Biochemist: Which surface of the target does this nanobody cover, and what are the starting sequences?

Structural biologist: It covers an exposed strand and the neighbouring helical face of a PqqD family peptide modification chaperone from an unclassified Sphingomonas, mainly with its CDR2 and CDR3 loops. Every structure and outcome here is a prediction from modelling, untested at the bench.

The target, possibly one domain of the protein, is: MVLGPDSCISRNGDILHSAIGDETVMMSVAAGEFYDLDPVAGRIWQLLEVPGTVAQLRDRLCAEFEVDPATCEADVLLFLGELQALDLVRVVAS

The starting nanobody is: QVQLQESGGGLVQAGGSLRLSCAASGRTSSINSMGWFRQAPGKEREFVATVGPLGRITVYADFVKGRFTLSRDNAKNMVYLQMNSLKPEDTAVYYCGASLDLMGGDNEEDYDYWGQGTQVTVSS

Predicted complex (target, then binder):
Amino acid sequence: MVLGPDSCISRNGDILHSAIGDETVMMSVAAGEFYDLDPVAGRIWQLLEVPGTVAQLRDRLCAEFEVDPATCEADVLLFLGELQALDLVRVVAS
Amino acid sequence: QVQLQESGGGLVQAGGSLRLSCAASGRTSSINSMGWFRQAPGKEREFVATVGPLGRITVYADFVKGRFTLSRDNAKNMVYLQMNSLKPEDTAVYYCGASLDLMGGDNEEDYDYWGQGTQVTVSS
């Protein structure tokens, strides 16, 4: 599914996670896999504790990191696309 | 038109380490994820690990259990699989795969290009 700024994103359930230093480790019991996220990716995952739009995530991340909004949005869209392809998130009604 | 070349395989004793490399060439700008699968004699090819285009998320099969680390150097179009605490069960041909446009996961059908493989043999 193609993602845009108005897409509302929610975590798929039953993913365990823990912070180790500045990184996040996640585990899917259903898939039998684990995931290693860098600090930016881990922050995005943390913000998705509550469903949010791409635009909302972009705005939060731009405020927290020194990145221009266009670069930030592009990276957020790419990363959420990666999570969607891995079946870790889904698009929901807002 | 992407070519992948694996290197770094060999014979190692149980408990040892190896570092595999995969070099991508050709139209590398269209590559999304790069990952590793392995195939032991008489078995189907199985997922080991894959990493996204920005290096922000890495996916590992459960059997890895922290023994392997995958990293990606986009400036060199390389991925590296550091394999530590190797076991005889890790003996296999290791294949590098690359997906186009979309992140590949644990399904080999997600990957559009493959290397020829590199043999890893772990003796007890």

Numbering runs sequentially along each chain, with no antibody scheme, and all mutations are in the nanobody.

Biochemist: How does Gly52Lys with Arg56Ser fare?

Structural biologist: In CDR2, Gly52 grazes the target's Glu82, while Arg56 lies against Val40 and holds Asp38 by a salt bridge and a backbone hydrogen bond. The variant ranks far lower than the start. Ser56 keeps the backbone bond and meets Phe79, but loses the salt bridge. Lys52 reaches Glu82, while the nanobody's Pro53 and Met103 lose contacts with the target helix. Either mutation could be responsible.

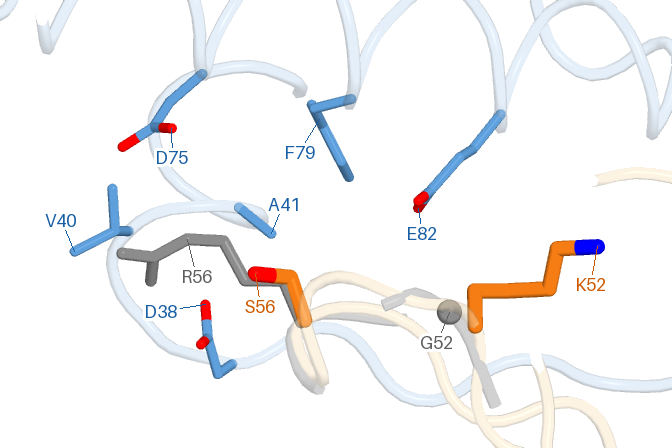
Arg56Ser and Gly52Lys near Asp38, Val40 and Glu82, with old side chains gray, new ones orange and target residues blue. Dashes in these pictures mark polar contacts in a single prediction; a bond that most other predictions lack is treated as absent in the text.

Biochemist: And Arg56Asn alone?

Structural biologist: It replaces the same partner of the target's Asp38 and Val40, and predicted binding is much worse. No reliable pose emerges. A short, neutral amide probably supplies neither arginine's charge pairing nor its broad contact.

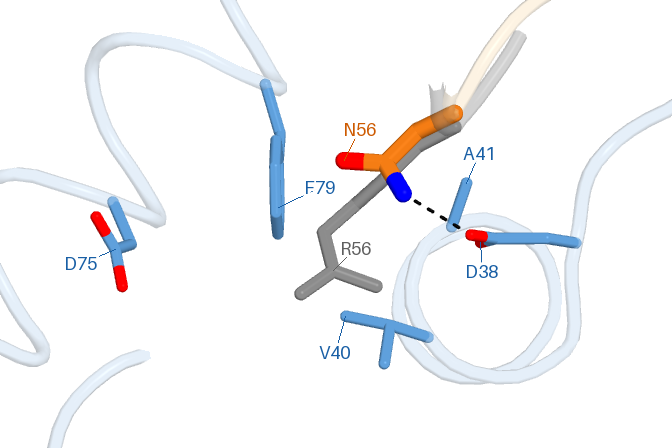
Arg56Asn beside the target's Asp38, Val40 and Phe79.

Biochemist: What about Asn32Val in CDR1?

Structural biologist: Asn32 has no consistent contact with the target. This variant ranks far lower. Val32 has none either, so the contacts don't explain it; an effect on loop shape is possible.

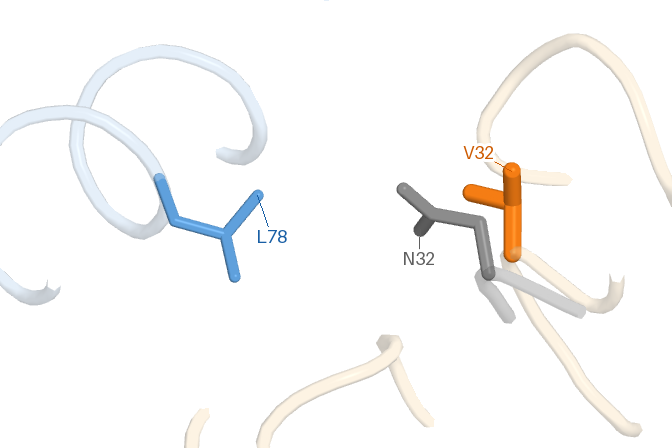
Asn32Val with the target's Leu78.

Biochemist: In CDR3, what do Met103Ile and Asp106Tyr do together?

Structural biologist: Met103 rests on the target's Glu82 and Leu86, and Asp106 sits against Glu33, close to a like charge. The pair is predicted to bind worse. Tyr106 stays against Glu33, while Ile103 keeps Glu82 but trades Leu86 for Ala85. The lost leucine contact or the bulky ring might outweigh any relief of repulsion.

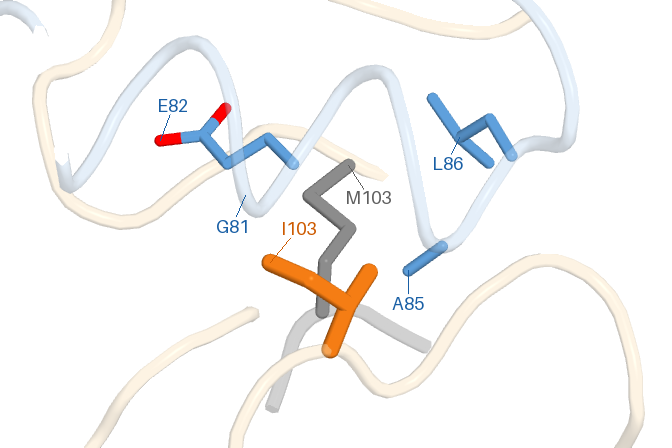
Met103Ile beside the target's Glu82, Ala85 and Leu86.

Biochemist: And Ile57Tyr with Asp106Asn?

Structural biologist: Ile57 nestles among the target's Leu37, Phe79, Glu82 and Leu86, and Asp106 faces Glu33. The variant ranks far lower, and its placement is uncertain. I suspect tyrosine is too large and polar for that mostly hydrophobic pocket, though this pair doesn't isolate it.

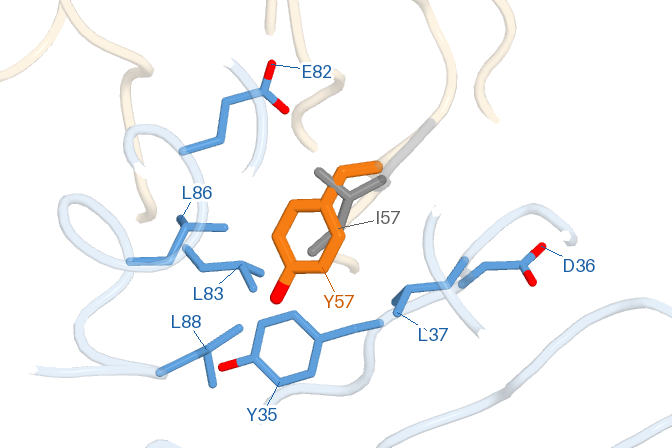
Ile57Tyr, laid onto the earlier design's pose, among the target's Leu37, Glu82, Leu83 and Leu86.

Biochemist: What happens with Arg56Tyr and Thr58Leu?

Structural biologist: Arg56 pairs with the target's Asp38, and Thr58 makes a backbone hydrogen bond to Asp36. Predicted binding is far worse. Both backbone bonds survive, Tyr56 touches Asp38 and Phe79, and Leu58 leans on Asp36. The salt bridge is gone and a greasy side chain now meets an acid, but their separate costs are unknown.

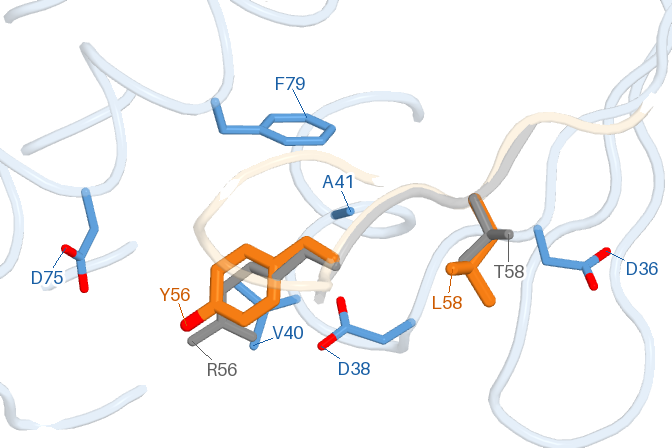
Arg56Tyr and Thr58Leu near the target's Asp36, Asp38 and Phe79.

Biochemist: How about Ile57Leu with Asp101Glu?

Structural biologist: Ile57 occupies the pocket between the target's Leu37, Phe79, Glu82 and Leu86; Asp101, in CDR3, has no lasting target contact. This variant ranks higher and becomes the best design so far. Leu57 keeps those neighbours and adds Tyr35, although the nanobody's Val59 loses Leu86. Glu101 also makes no steady contact. Leucine's branching may fit the pocket better, but an indirect contribution from Glu101 is equally open. Both carry forward.

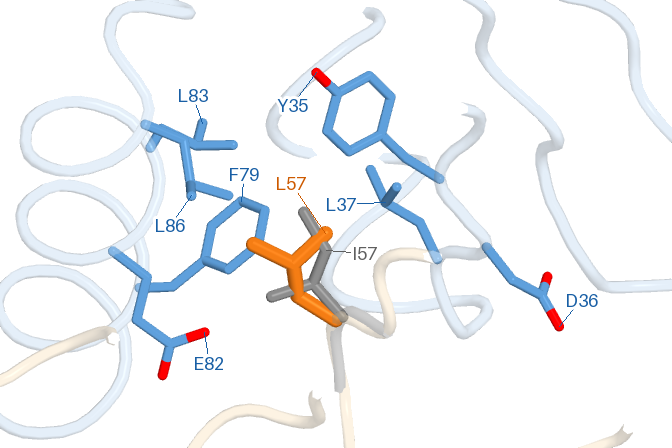
Ile57Leu among the target's Tyr35, Leu37, Phe79 and Leu86.

Biochemist: On that background, what about Met103Ile with Asp106Asn?

Structural biologist: Met103 lies on the target's Glu82 and Leu86, and Asp106 beside Glu33. The ranking is about level with the best design so far, so neither is kept. Ile103 retains both partners this time, and Asn106 hydrogen bonds to Glu33. Nearby, the nanobody's Leu57 exchanges Tyr35 and Glu82 for Leu83, and Val59 regains Leu86. These shifts may roughly cancel.

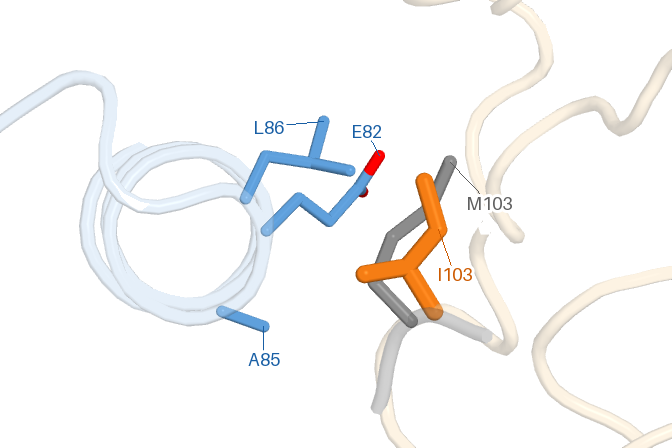
Met103Ile beside the target's Glu82, Ala85 and Leu86.

Biochemist: And Leu54Gln with Leu102His?

Structural biologist: Leu54 touches the target's Asp75 and Leu78, and Leu102 now covers Leu78, Gly81 and Glu82. Predicted binding is essentially unchanged, and both leucines stay. Gln54 keeps Leu78 and hydrogen bonds to Asp75, while His102 only brushes Ala85. The new bond might offset the lost packing, or neither position may be very demanding.

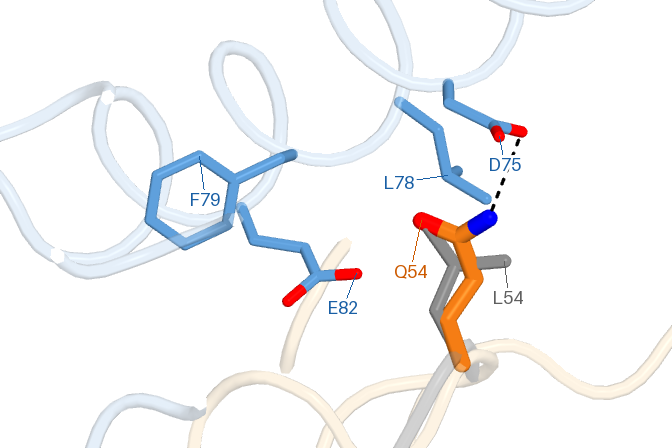
Leu54Gln near the target's Asp75 and Leu78.

Biochemist: What does Arg56Phe do?

Structural biologist: It removes the arginine that contacts the target's Asp38 and Val40. The variant ranks about the same and isn't adopted. Phe56 keeps the backbone bond and settles against Asp75, Leu78 and Phe79, while the nanobody's Pro53, Leu54 and Leu57 each give up some contact. So the salt bridge appears replaceable by packing against the helix. The tyrosine variant reached Phe79 too, but it carried Thr58Leu and had a different background.

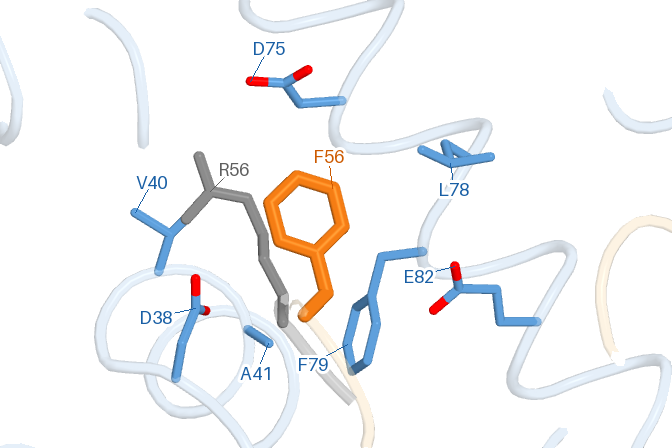
Arg56Phe among the target's Asp38, Asp75, Leu78 and Phe79.

Biochemist: What about reversing a charge with Asp106Arg?

Structural biologist: Asp106 sits near the target's negative Glu33. The ranking hardly moves, so aspartate remains. Arg106 does form a salt bridge with Glu33 and a hydrogen bond to the Ala31 backbone. However, the nanobody's Leu57 loses Tyr35, Leu37 and Glu82 while gaining Leu83, and Val59 picks up Leu86. Perhaps that rearrangement offsets the charge pair, or the pair is worth little in competition with water.

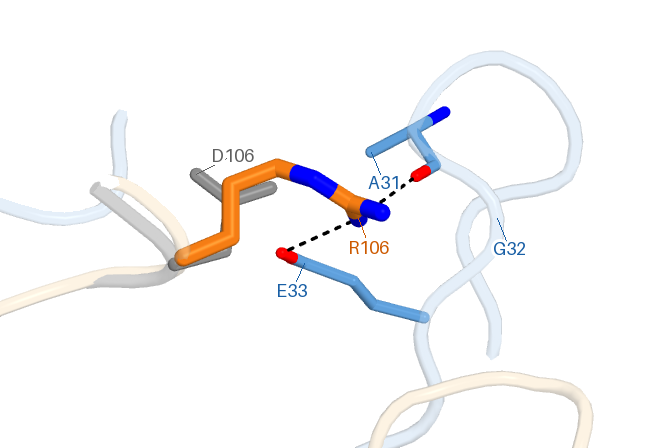
Asp106Arg beside the target's Ala31, Gly32 and Glu33.

Biochemist: And Val59Trp?

Structural biologist: Val59, in CDR2, lies against Glu33 and Tyr35 on the target's strand. The variant is predicted to bind much worse. Trp59 hydrogen bonds to both and reaches Leu86, but the nanobody's Asp62 loses its backbone bond to Gly32, and Leu57 shifts away from Tyr35 and Glu82. The large ring probably disturbs the strand pairing, despite its added contacts.

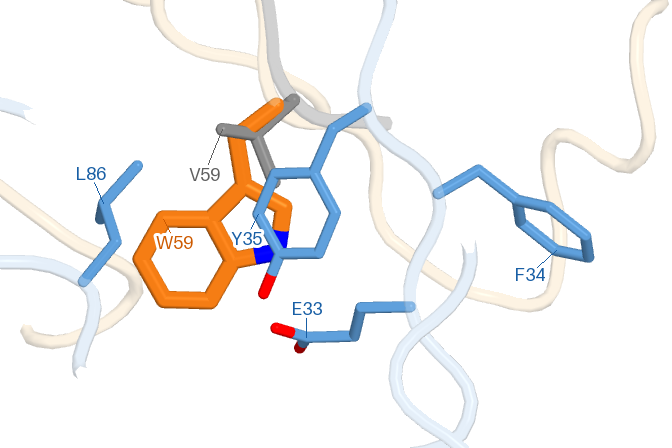
Val59Trp near the target's Glu33, Tyr35 and Leu86.

Biochemist: How does Pro53Arg fare?

Structural biologist: Pro53, in CDR2, rests on the target's Leu78 and Glu82. This variant ranks higher and is now the best design so far. Arg53 keeps Leu78 and hydrogen bonds to Glu82 through its backbone. Proline has no backbone NH to donate, so gaining one is a plausible reason. Positive charge may also suit this acidic helix, though no salt bridge appears.

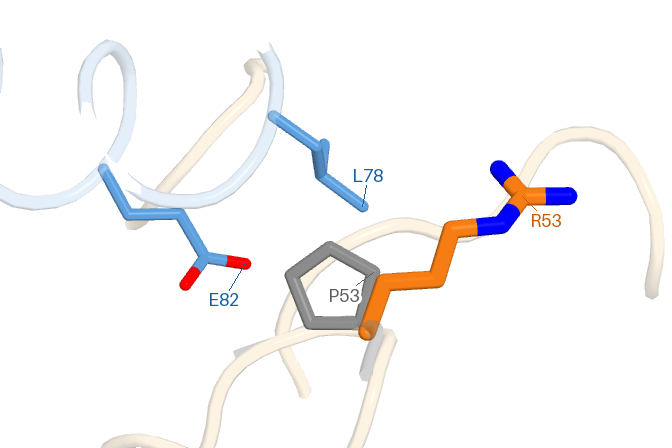
Pro53Arg beside the target's Leu78 and Glu82.

Biochemist: And Gly104Pro?

Structural biologist: Gly104, in CDR3, makes only glancing contact with the target's Leu86. Predicted binding is better, so this mutation joins the best design so far. Pro104 has no persistent target contact; elsewhere, the nanobody's Val59 regains Leu86 and Leu57 loses Tyr35. Those shifts also occur in variants that gain nothing, so proline may instead help by stiffening the loop.

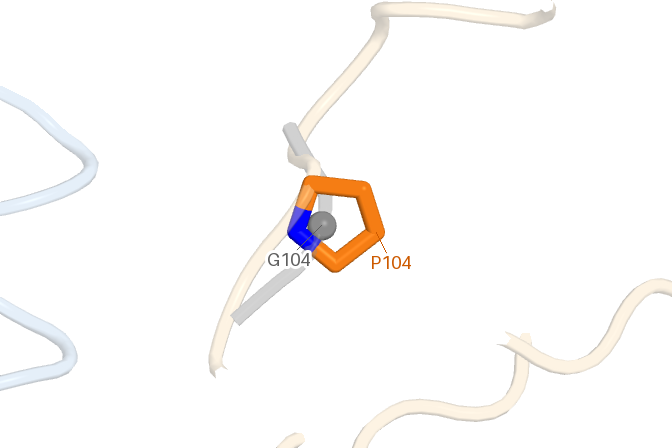
Gly104Pro, with no target residue close enough to be drawn.

Biochemist: What about Val59Tyr with Met103Leu?

Structural biologist: Val59 touches the target's Glu33, Tyr35 and Leu86, and Met103 touches Glu82 and Leu86. The variant ranks far lower. Both replacements keep those partners and Tyr59 adds a hydrogen bond to Glu33, while the nanobody's Leu57 trades Glu82 for Leu83. The contacts explain little. Given the tryptophan result, I suspect bulk at 59, but Leu103 could contribute.

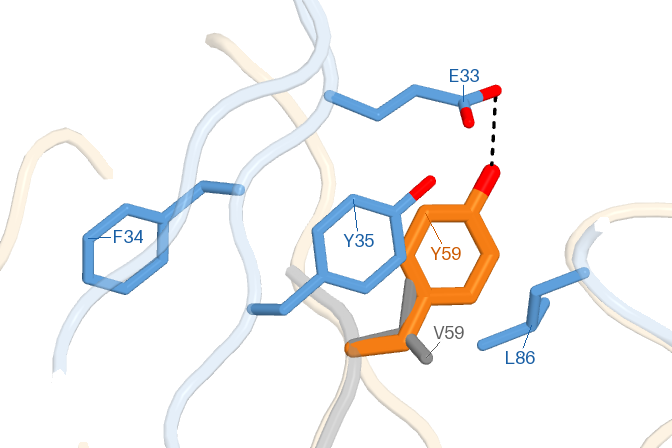
Val59Tyr near the target's Glu33, Tyr35 and Leu86.

Biochemist: And Leu57Tyr with Thr58Phe?

Structural biologist: Leu57 fills the pocket by the target's Leu37, Phe79, Glu82 and Leu86, and Thr58 bonds to the Asp36 backbone. Binding is predicted to be far worse, with no dependable arrangement of the complex. Both variants containing Tyr57 behave this way, which is consistent with crowding, although each carries a second mutation.

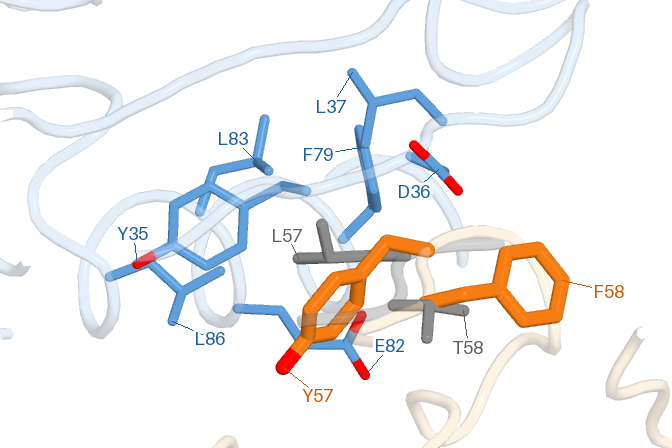
Leu57Tyr and Thr58Phe near the target's Asp36, Leu37, Phe79 and Leu86.

Biochemist: What happens with Leu54Ala and Thr58Pro?

Structural biologist: Leu54 contacts the target's Asp75 and Leu78, and Thr58 pairs with Asp36. This variant ranks much lower and cannot be placed reliably. Proline lacks the NH used in strand pairing and restricts the backbone, while alanine offers less surface to the helix. Either could be costly.

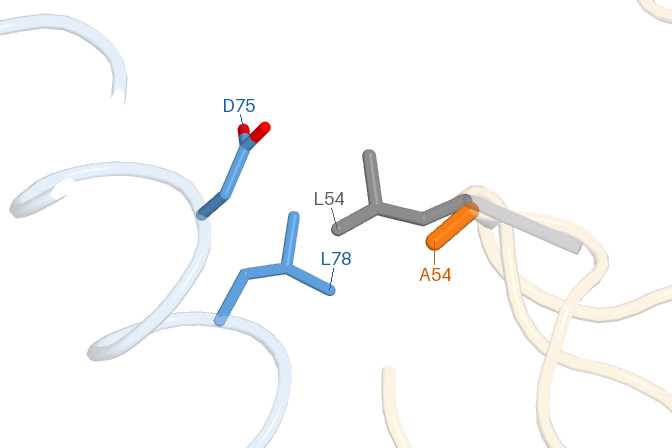
Leu54Ala, laid onto the earlier design's pose, near the target's Asp75 and Leu78.

Biochemist: Which design comes out best overall?

Structural biologist: The one carrying Pro53Arg, Ile57Leu, Asp101Glu and Gly104Pro. It ranks far higher than the start, and its interface is predicted with confidence.

Its sequence is: QVQLQESGGGLVQAGGSLRLSCAASGRTSSINSMGWFRQAPGKEREFVATVGRLGRLTVYADFVKGRFTLSRDNAKNMVYLQMNSLKPEDTAVYYCGASLELMPGDNEEDYDYWGQGTQVTVSS

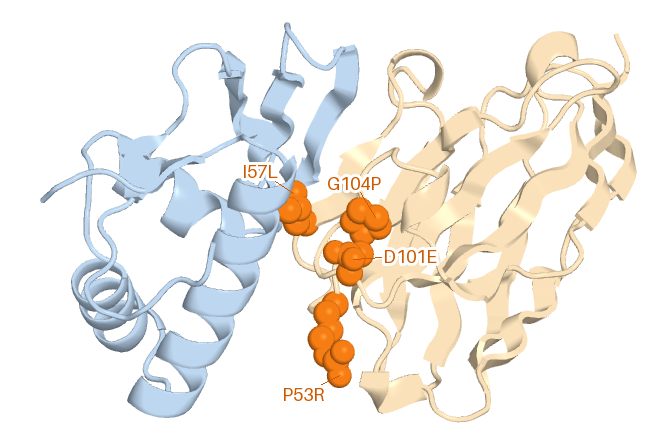
The whole final complex, with the target pale blue, the nanobody pale orange and side chains that differ from the start as orange spheres.

Biochemist: So what does this target want from a binder?

Structural biologist: The predictions favor backbone pairing along its exposed strand, with nanobody residues 56, 58 and 60 bonded to the target's Asp38, Asp36 and Phe34. Beside that, they favor leucine at 57 in the pocket by Leu37, Phe79 and Leu86, and a compact valine at 59. Position 56 suits arginine paired with Asp38, or phenylalanine against the helix.

Along that helix, they favor Arg53 with its backbone bond to Glu82, a side chain such as leucine or glutamine at 54 reaching Leu78, and methionine or perhaps isoleucine at 103 covering Leu86. Proline at 104 helps, possibly through loop shape, whereas pairing residue 106 with Glu33 brings no net gain.

They argue against asparagine at 56, valine at 32 and tryptophan at 59. Tyrosine at 57 or 59 and replacements for Thr58 also look best avoided, though that evidence comes only from paired mutations.